Interviewer: What is the target?

Designer: A bacterial helix-turn-helix transcriptional regulator. Its site is a mostly helical, hydrophobic surface bordered by charged residues.

Interviewer: Here is the target sequence: MENFHHTGGCPIRDVLSKLGDKWTMLIMVTLKTNGTMRFCDIQKTIGDISQRMLTVTLRSLETDGLVIRKVYAEVPPRVEYSLTEMGHSLMPHIESLVGWALEHMADILERRGVQQEVD

And the starting design, a 71-residue minibinder: SGMTRAEKKALLKRLIRQWDEADARYDRLMDKLERMGKPPDESITEAMAALYRVFKLYMAMMDILLEIVKS

A model of the two together, with the target as the first chain:
Amino acid sequence: MENFHHTGGCPIRDVLSKLGDKWTMLIMVTLKTNGTMRFCDIQKTIGDISQRMLTVTLRSLETDGLVIRKVYAEVPPRVEYSLTEMGHSLMPHIESLVGWALEHMADILERRGVQQEVD
Amino acid sequence: SGMTRAEKKALLKRLIRQWDEADARYDRLMDKLERMGKPPDESITEAMAALYRVFKLYMAMMDILLEIVKS
Repeated sequence: MENFHHTGGCPIRDVLSKLGDKWTMLIMVTLKTNGTMRFCDIQKTIGDISQRMLTVTLRSLETDGLVIRKVYAEVPPRVEYSLTEMGHSLMPHIESLVGWALEHMADILERRGVQQEVD
Repeated sequence: SGMTRAEKKALLKRLIRQWDEADARYDRLMDKLERMGKPPDESITEAMAALYRVFKLYMAMMDILLEIVKS
């Protein structure tokens, strides 16, 4: 059981930590909606992400099997990113978890006397 | 909505900044609770309100990003 708690691959702890990362969320939503995209198009769509941060986040997502990177031998080389089957299958669970949290935490906070601003 | 693509991107940038602020506040509140051992109810409520704001901002960022992508 030496690798049971290893942070490589996609153990539950590693997946849950990604839910707290805004860049992971923004990149996955972008790829879910647009499908296959080049690096520059992902960056342009999000707008407020540095090249370094996009590179690090895409590498992390690729390592964990949520994103696949494809390189086409052209001049210059074309590099594209898309969600894997695992990445696509994760998105509804994230959406449901956030929805559940928003619904129930609003109720809990009302019981505790906290007024929440409506946006 | 009625917002231009440029206005939507400006809103997303503002929401990202607000999320960063909310996340940092939530982290500080959770660190504080962890050190209390038996935190008072008011401190737990404050941390929950901070986390709720983090989730609201996640949803807002997703919503505006989807509008940008579709435009």

What do the comparisons rest on?

Designer: Every structure is predicted, and every binding outcome is computed from those structures rather than measured.

Interviewer: The start is our running best. In what direction, if any, would the binder edits K13R+I68H move binding?

Designer: Downward, by prediction. The binder's K13, on helix 1, rests against target D48, while I68, on helix 2, grazes target T45. The variant has no reliably modelled pose, and neither edit can be blamed alone.

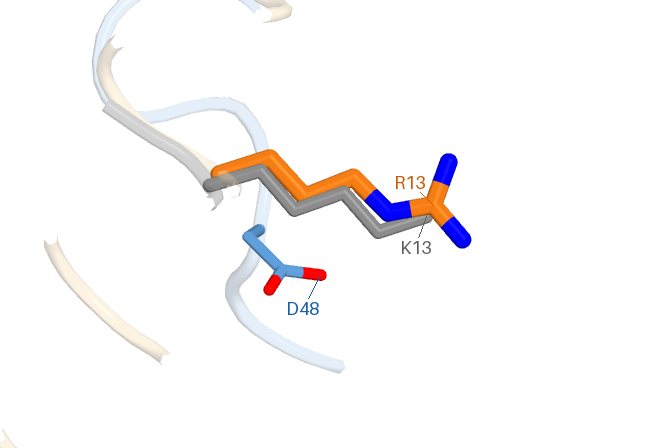
K13R beside target D48, with the old side chain gray, the new one orange and target residues blue. The close-ups each come from a single predicted structure, whose polar contacts are dashed; the discussion ignores those that don't recur across predictions.

Interviewer: Is Y58R tolerated without loss of affinity?

Designer: No, predicted affinity falls. This helix 2 tyrosine lies against target L19 and M25 and hydrogen-bonds to the L19 backbone. The arginine variant cannot be placed with confidence; presumably a flexible, charged chain replaces that ring poorly.

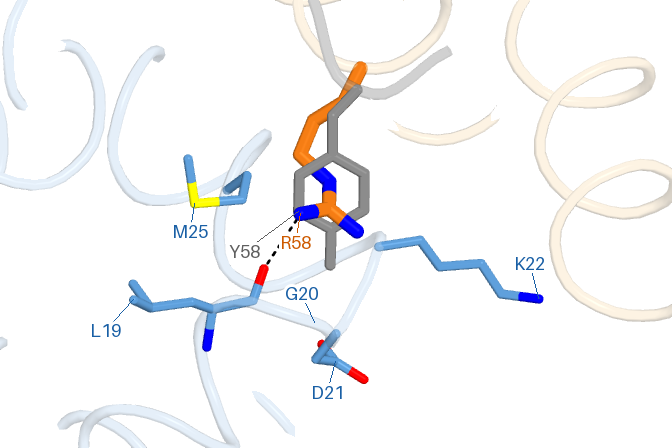
Y58R with target L19, K22 and M25.

Interviewer: Does the L12Y variant bind more tightly than the running best?

Designer: No, modelled binding is weaker. The helix 1 leucine meets target I46. Tyrosine may be too bulky or polar there, though its contacts are uncertain.

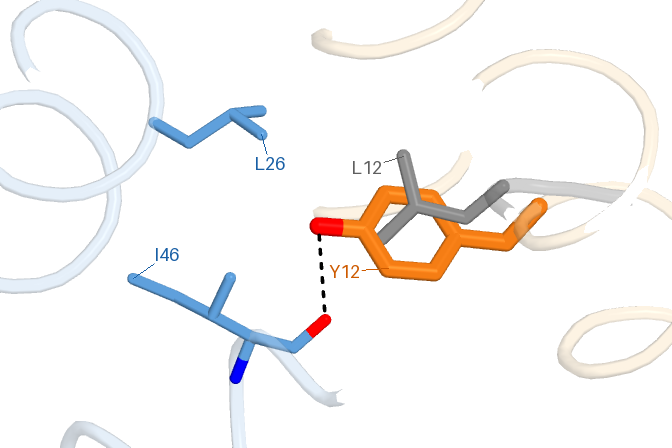
L12Y with target L26 and I46.

Interviewer: Which way would T45E+F55Y move binding?

Designer: Downward, in the prediction. On binder helix 2, T45 hydrogen-bonds to target R112, and F55 nestles against target A101, L102 and M105. Burying a hydroxyl there could be costly, but no dependable pose emerges, and either edit may be responsible.

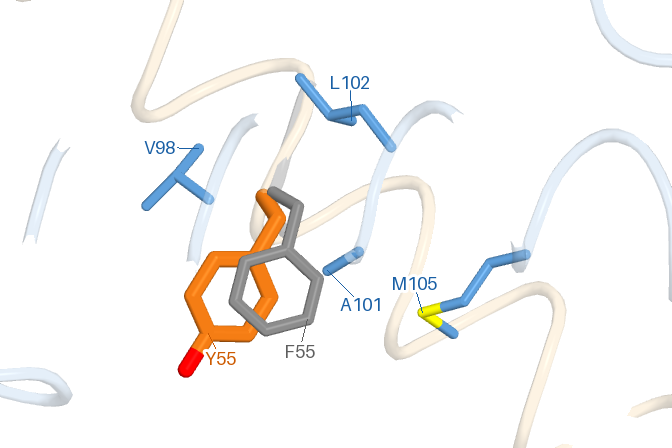
F55Y overlaid on the earlier pose, with target A101, L102 and M105.

Interviewer: Is K9V+Y52F tolerated?

Designer: No, computed affinity drops, and the pose is uncertain. Valine cannot make the side-chain hydrogen bond from binder K9, on helix 1, to the target's K44 backbone. Binder Y52, on helix 2, spans target L102, M105, A106, L109 and Q116, and loses its hydroxyl. Either loss could matter.

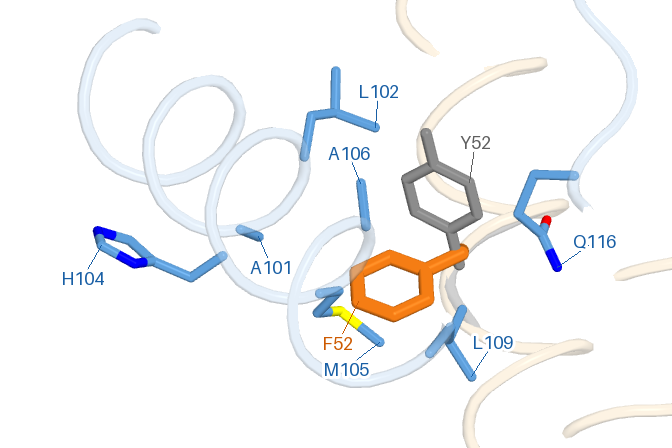
Y52F overlaid on the earlier pose, with target L102, M105, L109 and Q116.

Interviewer: Does A49G make binding tighter?

Designer: No, predicted binding is essentially unchanged, so alanine stays. It touches target L109 from helix 2, whereas glycine hardly reaches. Binder T45 gains contact with target V114, while binder Y58 loses its hydrogen bond. The methyl group seems to contribute little.

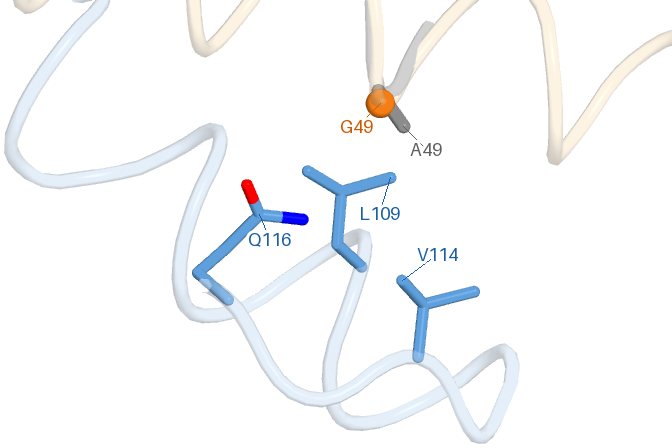
A49G with target L109, V114 and Q116.

Interviewer: Where would M61R take binding?

Designer: Downward, as modelled. This helix 2 methionine only brushes target K22 and L26. Arginine might be repelled by that lysine, but without a trustworthy pose this remains an inference.

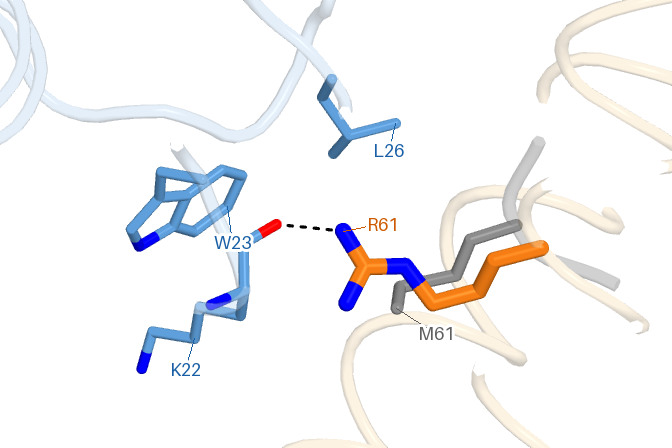
M61R with target K22, W23 and L26.

Interviewer: Can the binder take Y52W without losing affinity?

Designer: No, a loss is predicted, with no clear placement on the target. Tyrosine already fits against the target helix carrying L102, M105 and L109, and the larger indole may not suit that space.

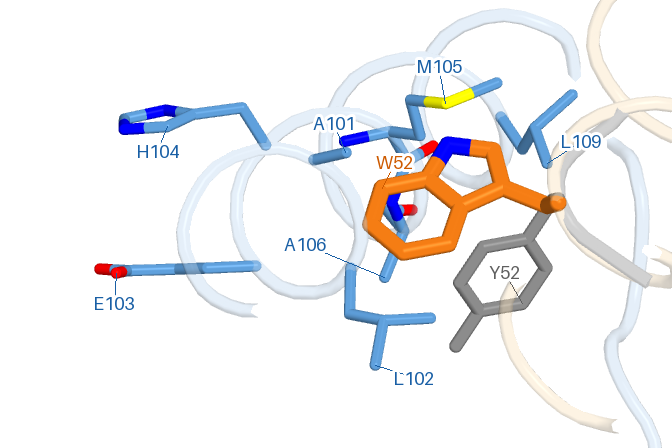
Y52W overlaid on the earlier pose, with target L102, M105, A106 and L109.

Interviewer: Does L51V+I68F bind more tightly than the running best?

Designer: No, binding is expected to weaken. Binder L51, on helix 2, leans on target M105, and valine is shorter and less suited to helices. Phenylalanine adds bulk near target T45. The new contacts are unresolved, and the two effects cannot be separated.

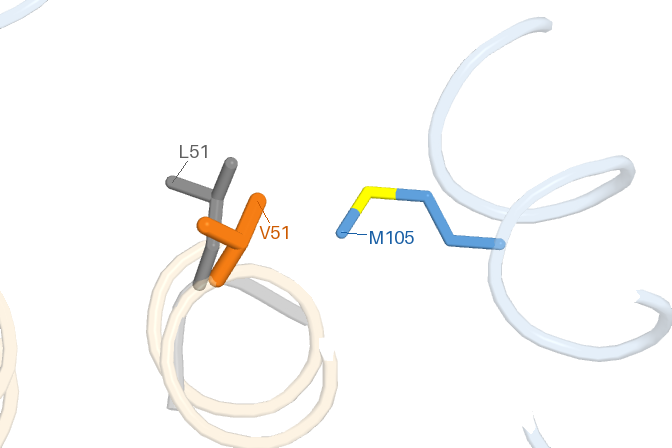
L51V overlaid on the earlier pose, with target M105.

Interviewer: In what direction would L12S+M61Q move binding?

Designer: Downward, by prediction, leaving the pose in doubt. Both edits replace hydrophobic side chains with polar ones, the first against target I46, the second near target K22 and L26. Lost hydrophobic contact at either is plausible.

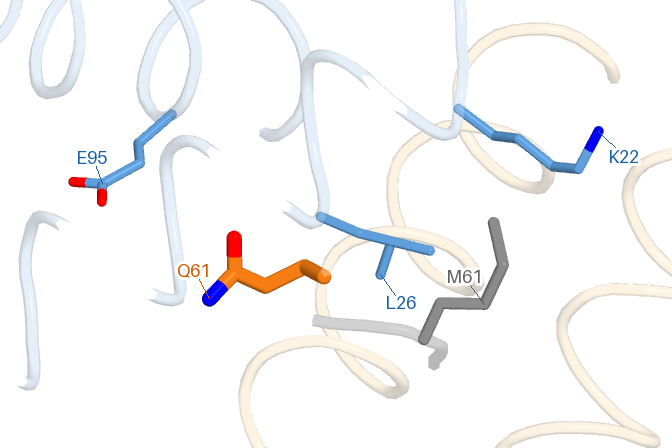
M61Q overlaid on the earlier pose, with target K22, L26 and E95.

Interviewer: Is I44D+T45D tolerated?

Designer: No, modelled affinity is lost, and the start remains the running best. On binder helix 2, I44 skims target R112, while T45 packs against it and hydrogen-bonds to it. Acids beside arginine sound attractive, yet no convincing pose results. Aspartate's poor fit in helices may contribute.

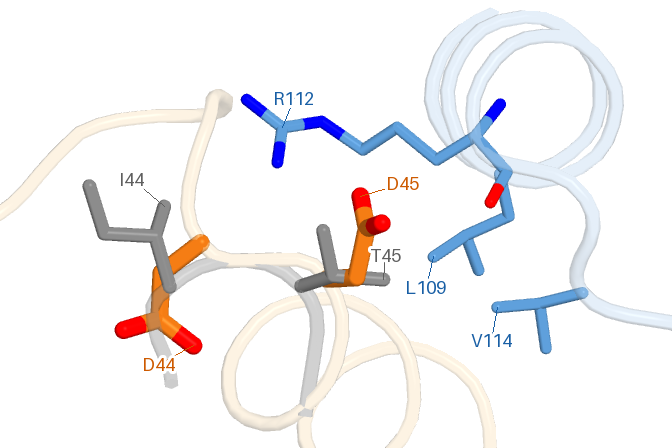
I44D+T45D overlaid on the earlier pose, with target L109, R112 and V114.

Interviewer: Does the M59R variant bind more tightly?

Designer: Yes, far more tightly in the prediction, and it becomes the running best. On helix 2, methionine contacts target V98 and L102; arginine keeps only L102. Binder F55 picks up target V98, while binder K56 loses a hydrogen bond to the target's E117 backbone. These contacts do not explain so large a gain. Perhaps arginine's long stem preserves packing while its charged tip faces water.

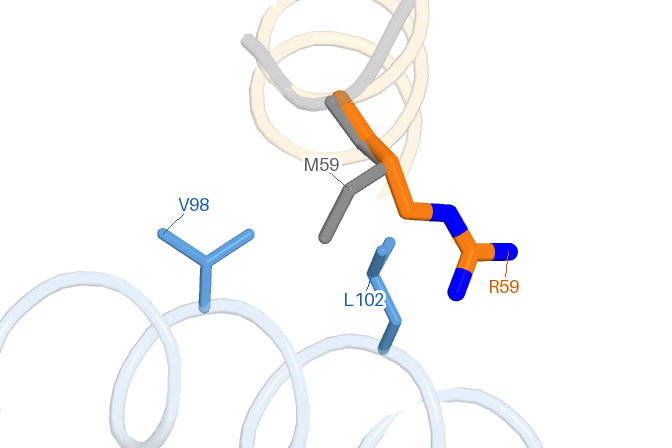
M59R with target V98 and L102.

Interviewer: With M59R carried forward, which way would L65F move binding?

Designer: Neither way; predicted binding stays about level, and leucine is kept. From helix 2, phenylalanine retains target L26 and V29 and adds T45 and I46. On binder helix 1, W19 gains target G20, but K9, L12 and I16 lose their contacts with target K44, I46 and L26, respectively. The gains and losses may cancel.

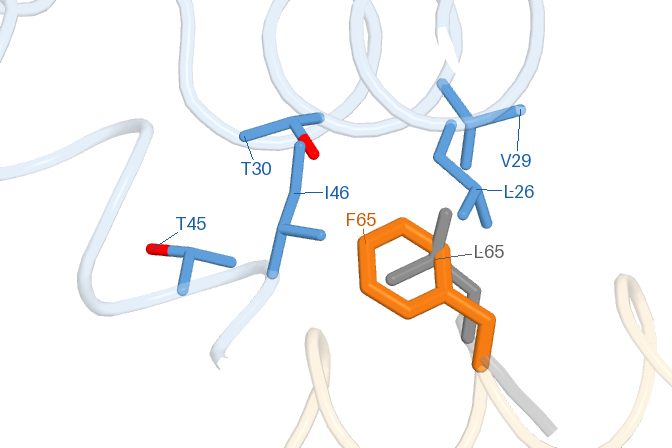
L65F with target L26, V29, T45 and I46.

Interviewer: Is L66T tolerated without loss of affinity?

Designer: Yes, and computed affinity even improves, so it joins M59R in the running best. Leucine, late in helix 2, presses on target V29, whereas threonine only grazes target V29 and T33. Lighter contact does not explain the gain, though a smaller, more polar residue may suit this edge.

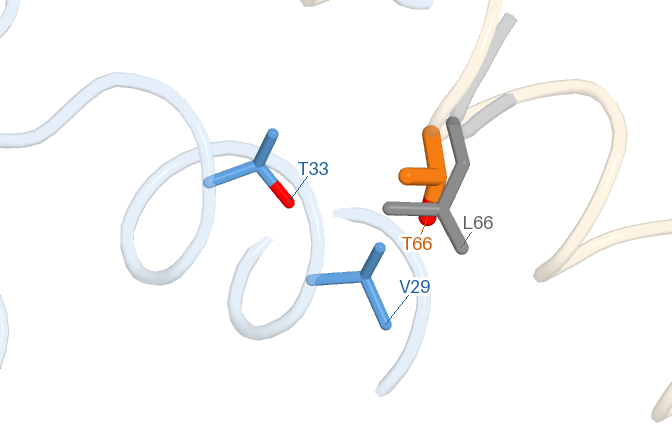
L66T with target V29 and T33.

Interviewer: Does adding A49M tighten binding?

Designer: No, modelled binding is much the same, and the edit is left out. Methionine keeps alanine's contact with target L109 and also reaches target V114. Together with the glycine result, this suggests a position tolerant of different sizes.

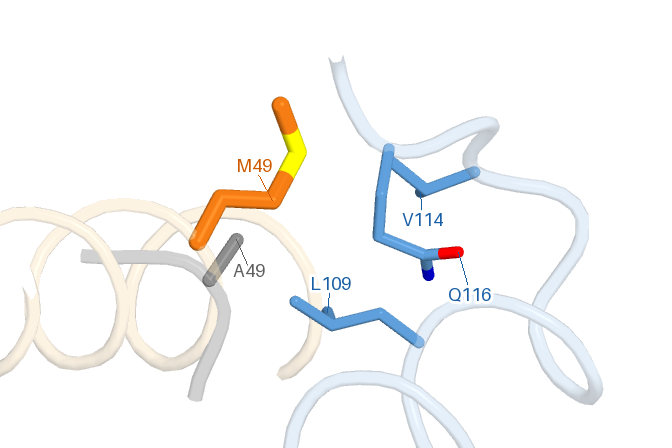
A49M with target L109, V114 and Q116.

Interviewer: In what direction, if any, would W19F+M62A move binding?

Designer: Upward, by prediction, and both edits are kept. On helix 1, phenylalanine lies against target K22 as tryptophan does. On helix 2, methionine's contact with target V29 gives way to alanine's with target M25. Binder R59 gains target V98, and binder M61 gains target M25. Smaller side chains may let the helices settle closer, though neither edit earns the credit alone.

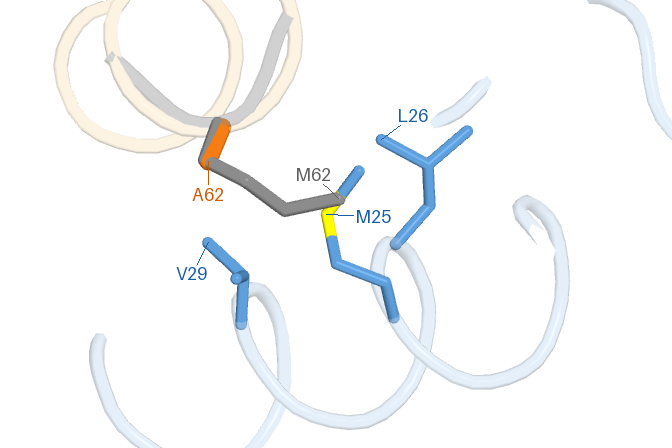
M62A with target M25, L26 and V29.

Interviewer: Which design is best overall?

Designer: W19F+M59R+M62A+L66T, which ranks far above the start in predicted binding and has a confidently modelled interface. Its sequence is: SGMTRAEKKALLKRLIRQFDEADARYDRLMDKLERMGKPPDESITEAMAALYRVFKLYRAMADILTEIVKS

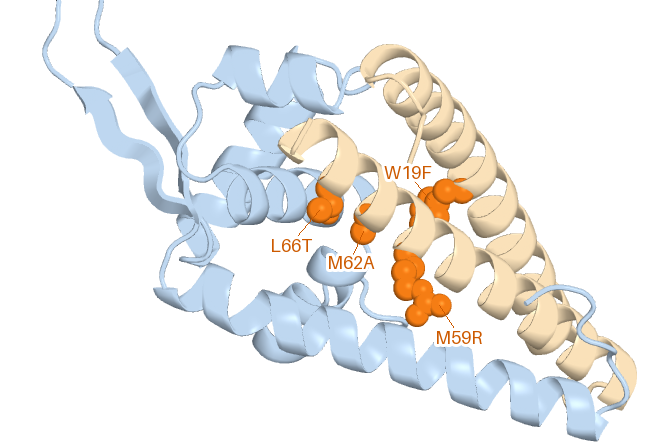
The final complex, with the target pale blue, the binder pale orange and side chains that differ from the start as orange spheres.

Interviewer: What does this target want from a binder?

Designer: The predictions favor a hydrophobic face on helix 2. Binder Y52 and F55, supported by M48 and L51, cover the target's V98 to R112 stretch. Binder Y58 combines ring packing with a hydrogen bond to the target's L19 backbone. The binder's aliphatic L12, I16 and L65 cover the patch around target L26 and I46. Polar links border these: binder K9 to the target's K44 backbone, binder D20 in a salt bridge with target K22, and binder T45 to target R112.

In the binder, they most clearly favor arginine at 59, followed by threonine at 66 and the pairing of phenylalanine at 19 with alanine at 62. Extra bulk at 49 or 65 adds contacts without predicted benefit. They disfavor arginine at 58 or 61, tyrosine at 12 and tryptophan at 52. Acids at 44 and 45 also look unpromising, though that evidence comes only from paired edits.